Changes in a nanobody against General odorant-binding protein 57c-like from Musca domestica

The target is General odorant-binding protein 57c-like, from the house fly Musca domestica.

Target sequence: MIHAECLEKHELTENEFQEMAEKMSLDIDNRFKCYMHCMMSGYGHLNESGKIVIEKIQEQQYLPERHVEIFTECGEQHEAVEDQCEYVFTLSTCVMAQIRKEAEERMG

Starting nanobody, the first parent sequence: QVQLQESGGGLVQAGGSLRLSCAASGSIAGILAMGWYRQAPGKEREFVATIYIDGSTNYADSVKGRFTISRDNAKNTVYLQMNSLKPEDTAVYYCAVATPFTPGFSSNALYWGQGTQVTVSS

Structure prediction before any mutation:
Amino acid sequence: MIHAECLEKHELTENEFQEMAEKMSLDIDNRFKCYMHCMMSGYGHLNESGKIVIEKIQEQQYLPERHVEIFTECGEQHEAVEDQCEYVFTLSTCVMAQIRKEAEERMG
Amino acid sequence: QVQLQESGGGLVQAGGSLRLSCAASGSIAGILAMGWYRQAPGKEREFVATIYIDGSTNYADSVKGRFTISRDNAKNTVYLQMNSLKPEDTAVYYCAVATPFTPGFSSNALYWGQGTQVTVSS
């Protein structure tokens, strides 16, 4: 399983993973950021330069159209991030933040 | 850690209805979406439906028009209303959650419930 392989590769225990996943803070352990990169790479969501390939994400995910747009916008906004692990982490937090922001705006 | 508890499964005749519930508890700060997968004996687990924190939904083609996913944000509970049930819907139904580092809901969801059996007799 890609999850278990990525945990082992980056020397994370299941307990450490769960603690870090629950926090999702900007000051998270680099092992976790590289785990995230490992997961996205293993599912074919990154090109050879480590950048997202939206079409591959759409093929394997049941994403609403608005979420595809958010992934695209966040990918462009953070394209200059050179560290591939940091790129994936920053991209993911950008997507989550925008989706949460739009959810809050709908509620009021 | 996230804890997921499914309920509402059972035995029902073809054409009938069931409503599944999944209550989430624990730390949920990173949850992007909640949804349902199912697994019939001898088959791979397959996607059924998902609902995102912004209210957006998606469904597998095999259940569109028959199943409806909804969410009660106050209770951190997601529901799957299953109408016009067919014997082919017989499976263990699993609640699942997704986070930003698990893109999508396919077979890569990280947190799963224990499952609830749905059996549709002909």
């Amino acid at each position: 399983m890609i999850h278990a392989e990525c945990l082992e590769k980056h020397e994370l225990t299941e307990n450490e993973f769960q603690e870090m996943a629950e926090k999702m803070s900007l000051d998270i352990d680099n092992r976790f950021k590289c785990y995230m990169h490992c997961m996205m790479s293993g599912y074919g969501h990154l090109n050879e330069s480590g950048k997202i390939v939206i079409e591959k994400i759409q093929e394997q995910q049941y994403l609403p159209e608005r979420h595809v747009e958010i992934f695209t916008e966040c990918g462009e906004q953070h394209e200059a991030v050179e560290d591939q692990c940091e790129y994936v982490f920053t991209l993911s937090t950008c997507v989550m933040a925008q989706i949460r922001k739009e959810a809050e705006e709908r509620m009021g | 850690q996230v804890q997921l508890q499914e309920s509402g499964g059972g035995l029902v005749q073809a054409g009938g209805s069931l409503r599944l519930s999944c209550a989430a508890s624990g730390s949920i700060a990173g949850i992007l979406a909640m949804g349902w997968y199912r697994q019939a004996p001898g088959k791979e687990r397959e996607f059924v439906a998902t609902i995102y924190i912004d209210g957006s939904t998606n469904y597998a083609d095999s259940v569109k028009g028959r199943f409806t996913i909804s969410r009660d944000n106050a209770k951190n509970t997601v529901y799957l209303q299953m109408n016009s049930l067919k014997p082919e819907d017989t499976a263990v139904y699993y609640c699942a959650v997704a986070t930003p580092f698990t893109p999508g809901f396919s077979s890569n969801a990280l947190y799963w419930g224990q499952g609830t059996q749905v059996t549709v007799s002909s």

Every statement about binding here comes from computer modelling; nothing was measured in a laboratory. Residues are numbered sequentially along each chain.

The first mutant carried S27K, in CDR1. Under S27K, the interface with the target was predicted to become neither stronger nor weaker, so the parent sequence stayed as it was. Ser27 had only grazed the target's Glu22, whereas Lys27 lay against it and formed a salt bridge. Elsewhere, the binder's Gln1 lost its contact with the target's Gln18, and Ala29 lost its backbone hydrogen bond to Arg100. The new charge pairing may have been offset by those losses.

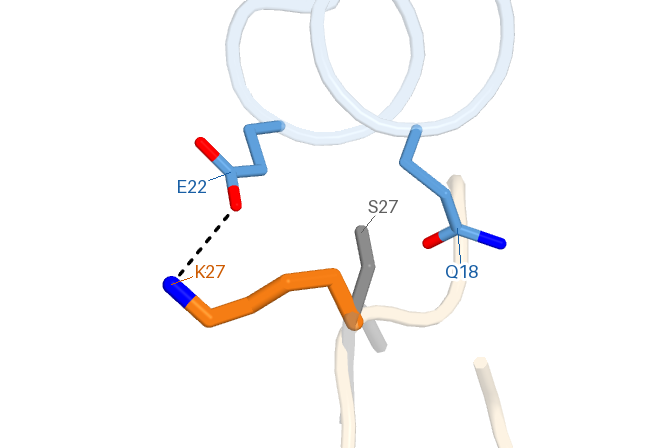
S27K beside the target's Gln18 and Glu22, with the old side chain gray, the new one orange and the target's residues blue. Throughout, dashed lines are the polar contacts of just the one model drawn; the text counts only contacts that most of the models share.

The next mutant combined A29S/Y52L/F101L/N108S, spread over all three CDRs. It was worth a look, because it was predicted to impair binding to the target, and by a large margin; the parent sequence was kept. In the parent, Tyr52 hydrogen-bonded through its side chain to the backbone of the target's Tyr62 and lay against Leu63, Pro64 and His67, while Phe101 sat among Phe17, Met24, Tyr35 and Met36. The mutant's placement was too uncertain to read new contacts. Leucine cannot make tyrosine's hydrogen bond, which may have contributed, but four changes came together and none can be singled out.

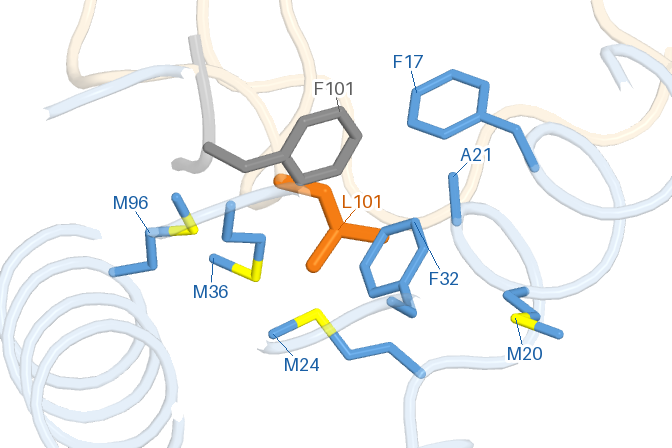
F101L near the target's Phe17, Met24, Phe32 and Met36.

Two CDR3 changes followed, P103V/N108D. With them in place, the target was predicted to be engaged as well as by the running best, and the parent sequence did not change. Pro103 had touched the target's His45; Val103 touched Phe71 instead. Asp108 kept Asn108's contact with Tyr43 and added Met1, a side-chain hydrogen bond to the backbone of Ile2 and a backbone hydrogen bond to Tyr43. The extra contacts brought no predicted gain, and the contacts do not show why.

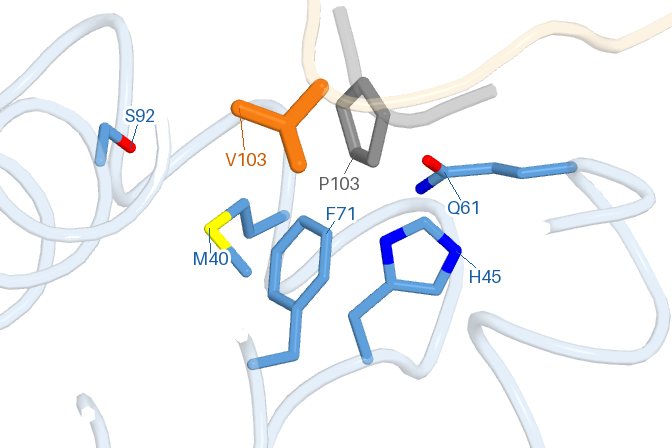
P103V near the target's His45, Phe71 and Ser92.

The fourth mutant joined I53W in CDR2 to three CDR3 changes: I53W/P100W/F101M/N108D. Under this set, the interface with the target was predicted to become weaker, and the parent sequence was retained. Trp53 kept Ile53's contacts with the target's Ile99 and Arg100 and added Ala103. Trp100 gave up Pro100's contact with Ser92, kept Met96 and gained Met24. Met101, however, touched only Ala21 and Phe32, where Phe101 had touched four residues. Losing that aromatic ring may have cost more than the tryptophans gained, though the set cannot separate them.

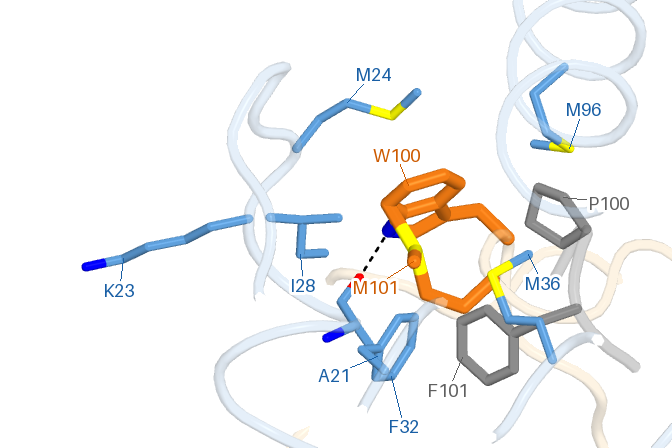
P100W and F101M near the target's Ala21, Met24, Phe32 and Met96.

Next came I28A/I31V in CDR1 with I53Q in CDR2 and P100L in CDR3. The combination was worth a look, because it was predicted to impair binding to the target severely; the parent sequence stood. Ile28 had no steady contact to lose and Ile31 only grazed the target's Met96, but Ile53 lay on Ile99 and Arg100, and Pro100 on Ser92 and Met96. No reliable placement emerged for the mutant. Three of the changes trimmed or removed greasy side chains, which may have weakened a largely nonpolar contact, but the share of each is unknown.

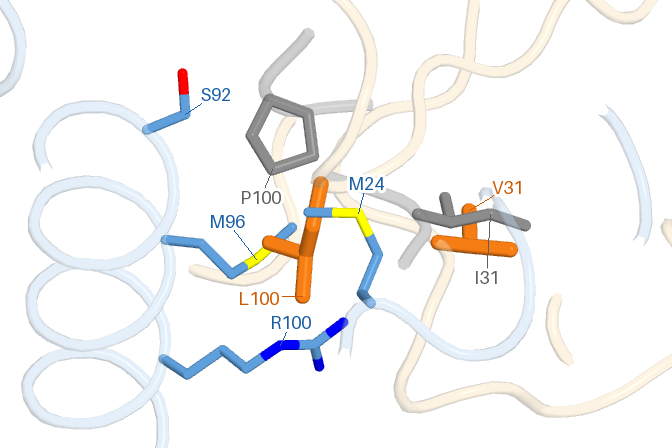
I31V and P100L, laid onto the earlier design's pose, near the target's Met24, Ser92 and Met96.

P103Q was a single CDR3 change. With P103Q in place, the target was predicted to be engaged as well as by the running best, so the parent sequence was unchanged. Gln103 lost the contact with the target's His45 and only brushed Met39, and the binder settled in a shifted position. There, Thr102 reached Phe17 and Phe105 reached Phe71, while Gln1 lost Gln18 and Pro100 lost Ser92. The new contacts may roughly have balanced the lost ones.

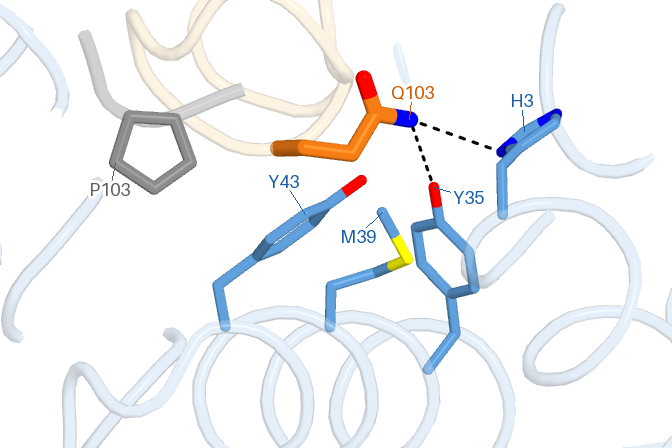
P103Q, with the old binder laid onto the new pose, near the target's Met39 and Tyr43.

The next mutant paired Y52H in CDR2 with N108M in CDR3. Under Y52H/N108M, the interface with the target was predicted to become weaker, and the parent sequence was kept. Tyr52 had bonded to the backbone of the target's Tyr62 and covered Leu63, Pro64 and His67; Asn108 had rested on Tyr43. The mutant could not be placed with confidence. Histidine is aromatic but smaller than tyrosine, so it may have covered less of this patch, although N108M may also have contributed.

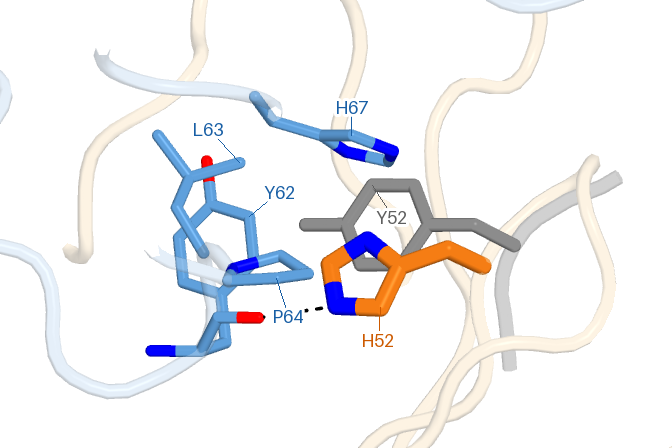
Y52H near the target's Tyr62, Leu63, Pro64 and His67.

Two CDR2 changes came next, Y52E/S56D. This pair was worth a look, because it was predicted to impair binding to the target, and the parent sequence remained. Besides Tyr52's contacts, the parent had Ser56 against the target's Pro64. No trustworthy placement was available for either new side chain. Both changes put a negative charge beside a surface that includes nonpolar Leu63 and Pro64, a plausible reason for the loss, but the two effects cannot be told apart.

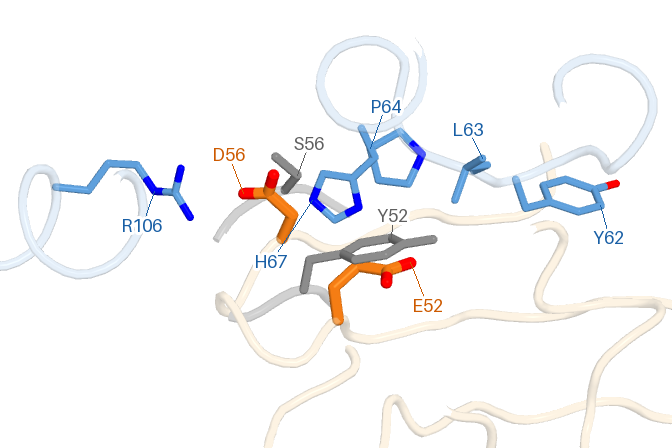
Y52E and S56D near the target's Tyr62, Pro64, His67 and Arg106.

The ninth mutant changed every CDR: S27R/Y52D/I53H/F101L. With these in place, the target was predicted to be engaged worse than by the running best, and the parent sequence was not replaced. Arg27 formed a salt bridge with the target's Glu22 and a backbone hydrogen bond to Gln18. Yet Asp52 and His53 had no steady contact, and Leu101 met Ala21, Met24 and Phe32 but not Phe17 or Met36. The pose also shifted. One added charge pairing probably did not repay the contact lost in CDR2.

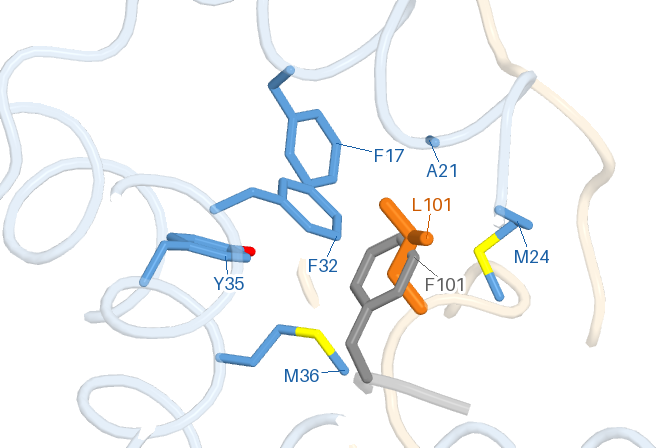
F101L near the target's Phe17, Ala21, Met24, Phe32 and Met36.

G55P in CDR2 was then combined with P100H in CDR3. Under G55P/P100H, the interface with the target was predicted to become neither stronger nor weaker, and the parent sequence held. Pro55 only skimmed the target's Arg106. His100 exchanged Pro100's contacts with Ser92 and Met96 for one with Met24. In the shifted pose, the binder's Tyr111 gained a hydrogen bond to Glu22, while Asn108 lost Tyr43. Gains and losses may have cancelled.

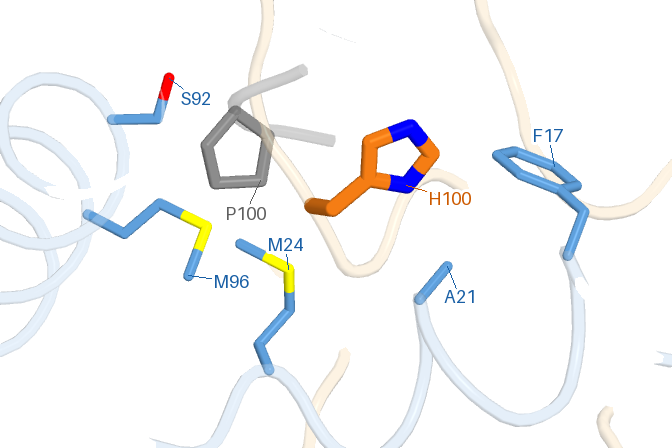
P100H near the target's Met24, Ser92 and Met96.

D54M, in CDR2, was tested alone. It was worth a look, because it was predicted to impair binding to the target by a large margin; the parent sequence was retained. Asp54 had hydrogen-bonded to the target's His67, touched Ile99 and Ala103, and made a backbone hydrogen bond to Arg106. Met54 had no dependable placement. Methionine has neither the charge nor the hydrogen-bonding ability of aspartate, which fits the loss of a partner for His67.

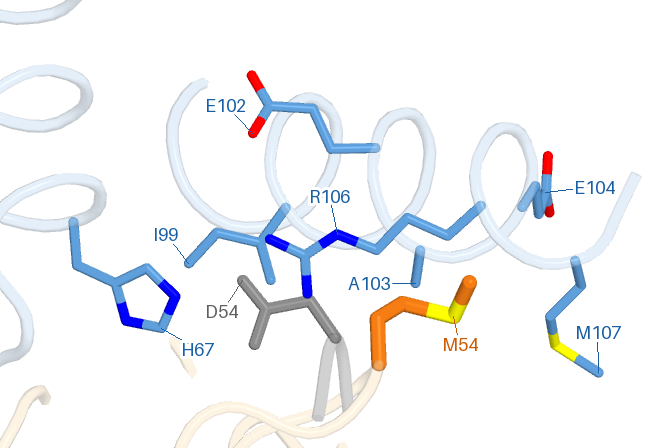
D54M, laid onto the earlier design's pose, near the target's His67, Ile99, Ala103 and Arg106.

S56N was another single CDR2 change. With S56N in place, the target was predicted to be engaged better than by the running best, so Asn56 was carried forward in a new parent sequence. Asn56 stayed on the target's Pro64, just as Ser56 had. Nearby, Ile53 gained Ala103, and Asp54 gained contact with Glu102 despite their like charges; Pro100 lost Ser92. Asparagine's larger side chain may have fitted slightly better, but the contacts do not clearly explain the gain.

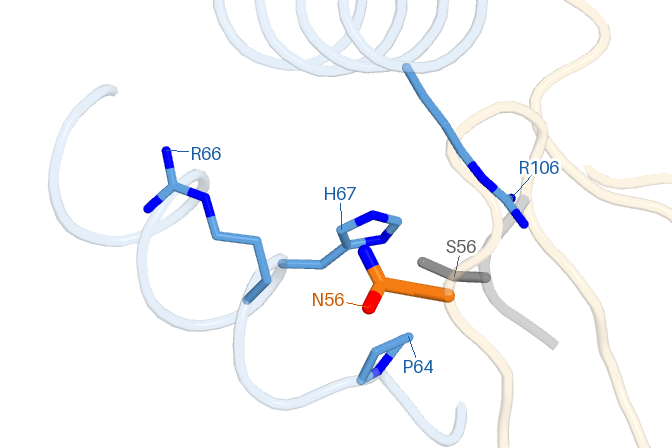
S56N near the target's Pro64, His67 and Arg106.

On this new parent, S27I/G30P/I31R in CDR1 were joined by D54E in CDR2. Under this set, the interface with the target was predicted to become weaker, and the parent sequence stayed. Arg31 gained hydrogen bonds to the target's Glu22 and Lys23 but came close to the like-charged Arg100. Glu54 touched only Arg100, losing the bond to His67. Glutamate keeps aspartate's charge but is longer, so length may matter here too. The pose shifted, and the four effects remain entangled.

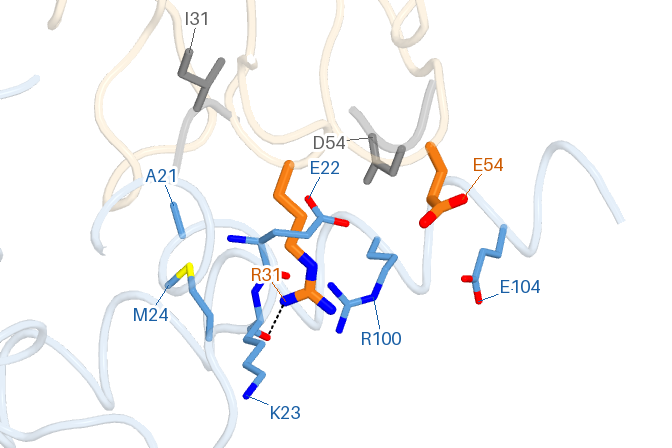
I31R and D54E, with the old binder laid onto the new pose, near the target's Glu22, Lys23 and Arg100.

The following mutant held A29L/D54N/G55P/S106G. It was worth a look, because it was predicted to impair binding to the target greatly, and the parent sequence was kept. Ala29, Gly55 and Ser106 had each made only slight contact, with the target's Arg100, Arg106 and Gln60 respectively, whereas Asp54 was well engaged. The mutant's pose was unreliable. Asparagine is close to aspartate in size but uncharged, so loss of charge may have mattered, though the other changes could have contributed.

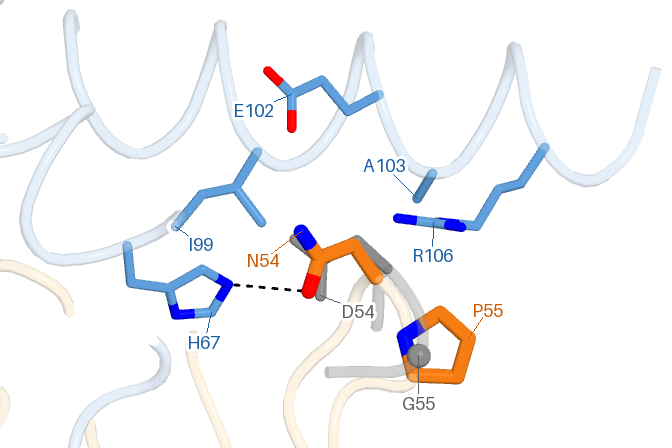
D54N and G55P near the target's His67, Ile99, Ala103 and Arg106.

D54Y changed the same position by itself. With D54Y in place, the target was predicted to be engaged far worse than by the running best, and the parent sequence was unchanged. Asp54's bond to the target's His67 and its contacts with Ile99, Glu102 and Ala103 had no readable replacement. Tyrosine is much bulkier than aspartate and lacks its charge, so it may not suit this spot.

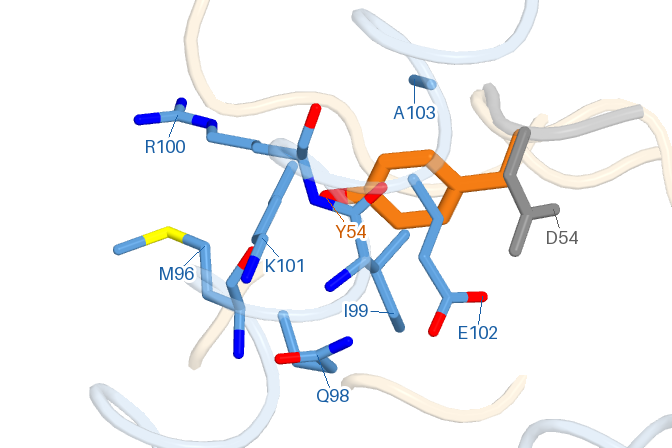
D54Y, laid onto the earlier design's pose, near the target's Ile99, Arg100, Glu102 and Ala103.

Two neighbours in CDR3 then changed together, P100W/F101G. Under P100W/F101G, the interface with the target was predicted to become stronger, and both changes entered the parent sequence. Pro100 had touched Met24 and Met96 of the target; Trp100 touched those plus Ala21, Phe32 and Phe89. Gly101 kept only faint contacts where Phe101 had been well buried among target side chains. The large aromatic tryptophan probably made up for the missing phenylalanine, although the pair was not separated.

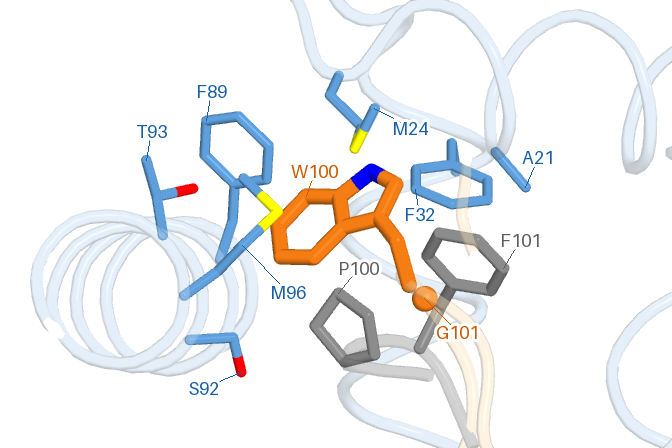
P100W and F101G near the target's Ala21, Met24, Phe32, Phe89 and Met96.

The next mutant put phenylalanine back at 101 alongside three other changes: N58K/G101F/G104I/S107K. The set was worth a look, because it was predicted to improve binding to the target, and all four were carried forward. Phe101 again met the target's Phe17, Ala21, Phe32 and Met36, now beside Trp100. Lys58 lost Asn58's bonds to the backbone of Tyr62 and Leu63 but covered both residues and Pro64. Ile104 gave up a backbone bond to Gln61 and reached Ile57 and Phe71; Lys107 had no steady contact. Added nonpolar contact is a likely reason, without credit to any single change.

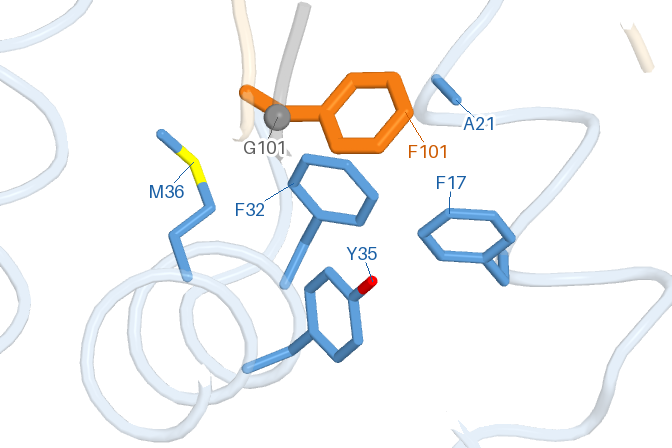
G101F near the target's Phe17, Ala21, Phe32 and Met36.

L110I was a single change at the end of CDR3. With L110I in place, the target was predicted to be engaged far worse than by the running best, and the parent sequence stood. Leu110 had rested on the target's His3 and Phe17; Ile110 had no steady contact, and the pose shifted, with Gln1 losing Gln18. The two side chains are equally greasy and equal in size, so the difference in branching may be what mattered.

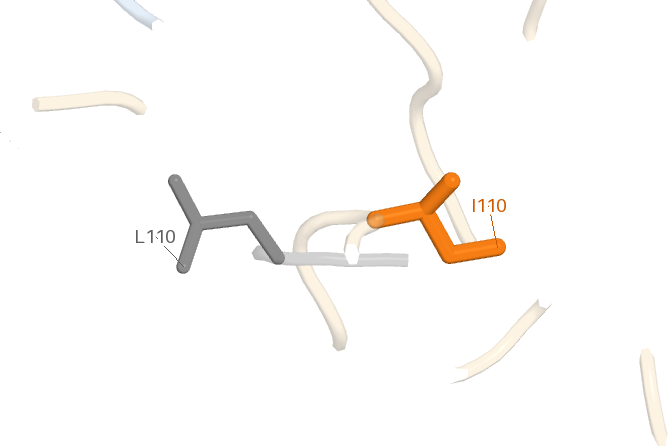
L110I, with the old binder laid onto the new pose, where no target residue is close enough to be drawn.

The best design overall was therefore the N58K/G101F/G104I/S107K mutant, which also carried S56N and P100W. It was predicted to bind far better than the starting nanobody.

Final sequence: QVQLQESGGGLVQAGGSLRLSCAASGSIAGILAMGWYRQAPGKEREFVATIYIDGNTKYADSVKGRFTISRDNAKNTVYLQMNSLKPEDTAVYYCAVATWFTPIFSKNALYWGQGTQVTVSS

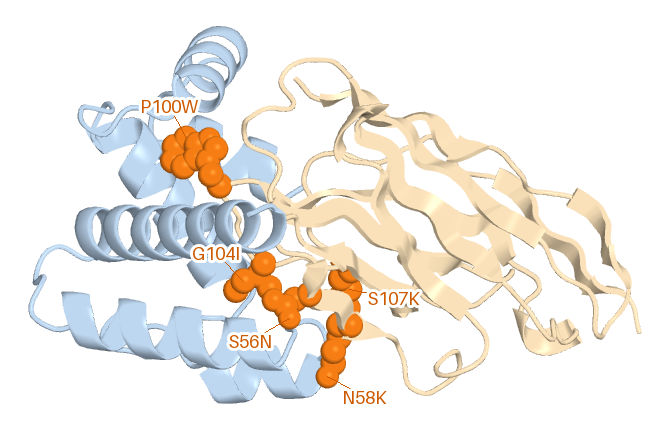
The whole final complex, with the target pale blue, the binder pale orange and the side chains that differ from the start shown as orange spheres.

Taken together, the predictions favored a binder that fills the target's greasy surface from CDR3 and holds its polar edge from CDR2. At position 100, a large aromatic looked useful: Trp100 lay among Ala21, Met24, Phe32, Phe89 and Met96 of the target, although it also appeared in one weaker combination. Phenylalanine at 101 suited the neighbouring patch around Phe17 and Met36; leucine and methionine appeared there only in weaker mutants, always with other changes. Leu110 should be kept, since even isoleucine was predicted to be costly.

In CDR2, Asp54 was the clearest requirement. Methionine and tyrosine each failed alone in the predictions, and asparagine and glutamate did so in combinations, which favors a short, negatively charged side chain facing His67. Tyr52 is best left alone: leucine, histidine, glutamate and aspartate all came with predicted losses, though never in isolation. Asn56 was favored on its own, while Lys58 and Ile104 were favored only as part of a set. Position 103 tolerated change, and a positive charge at 27 paired with Glu22 without a predicted gain. The main things to avoid are losing the acid at 54, reshaping 110, and giving up broad contact in exchange for a single new charge pair.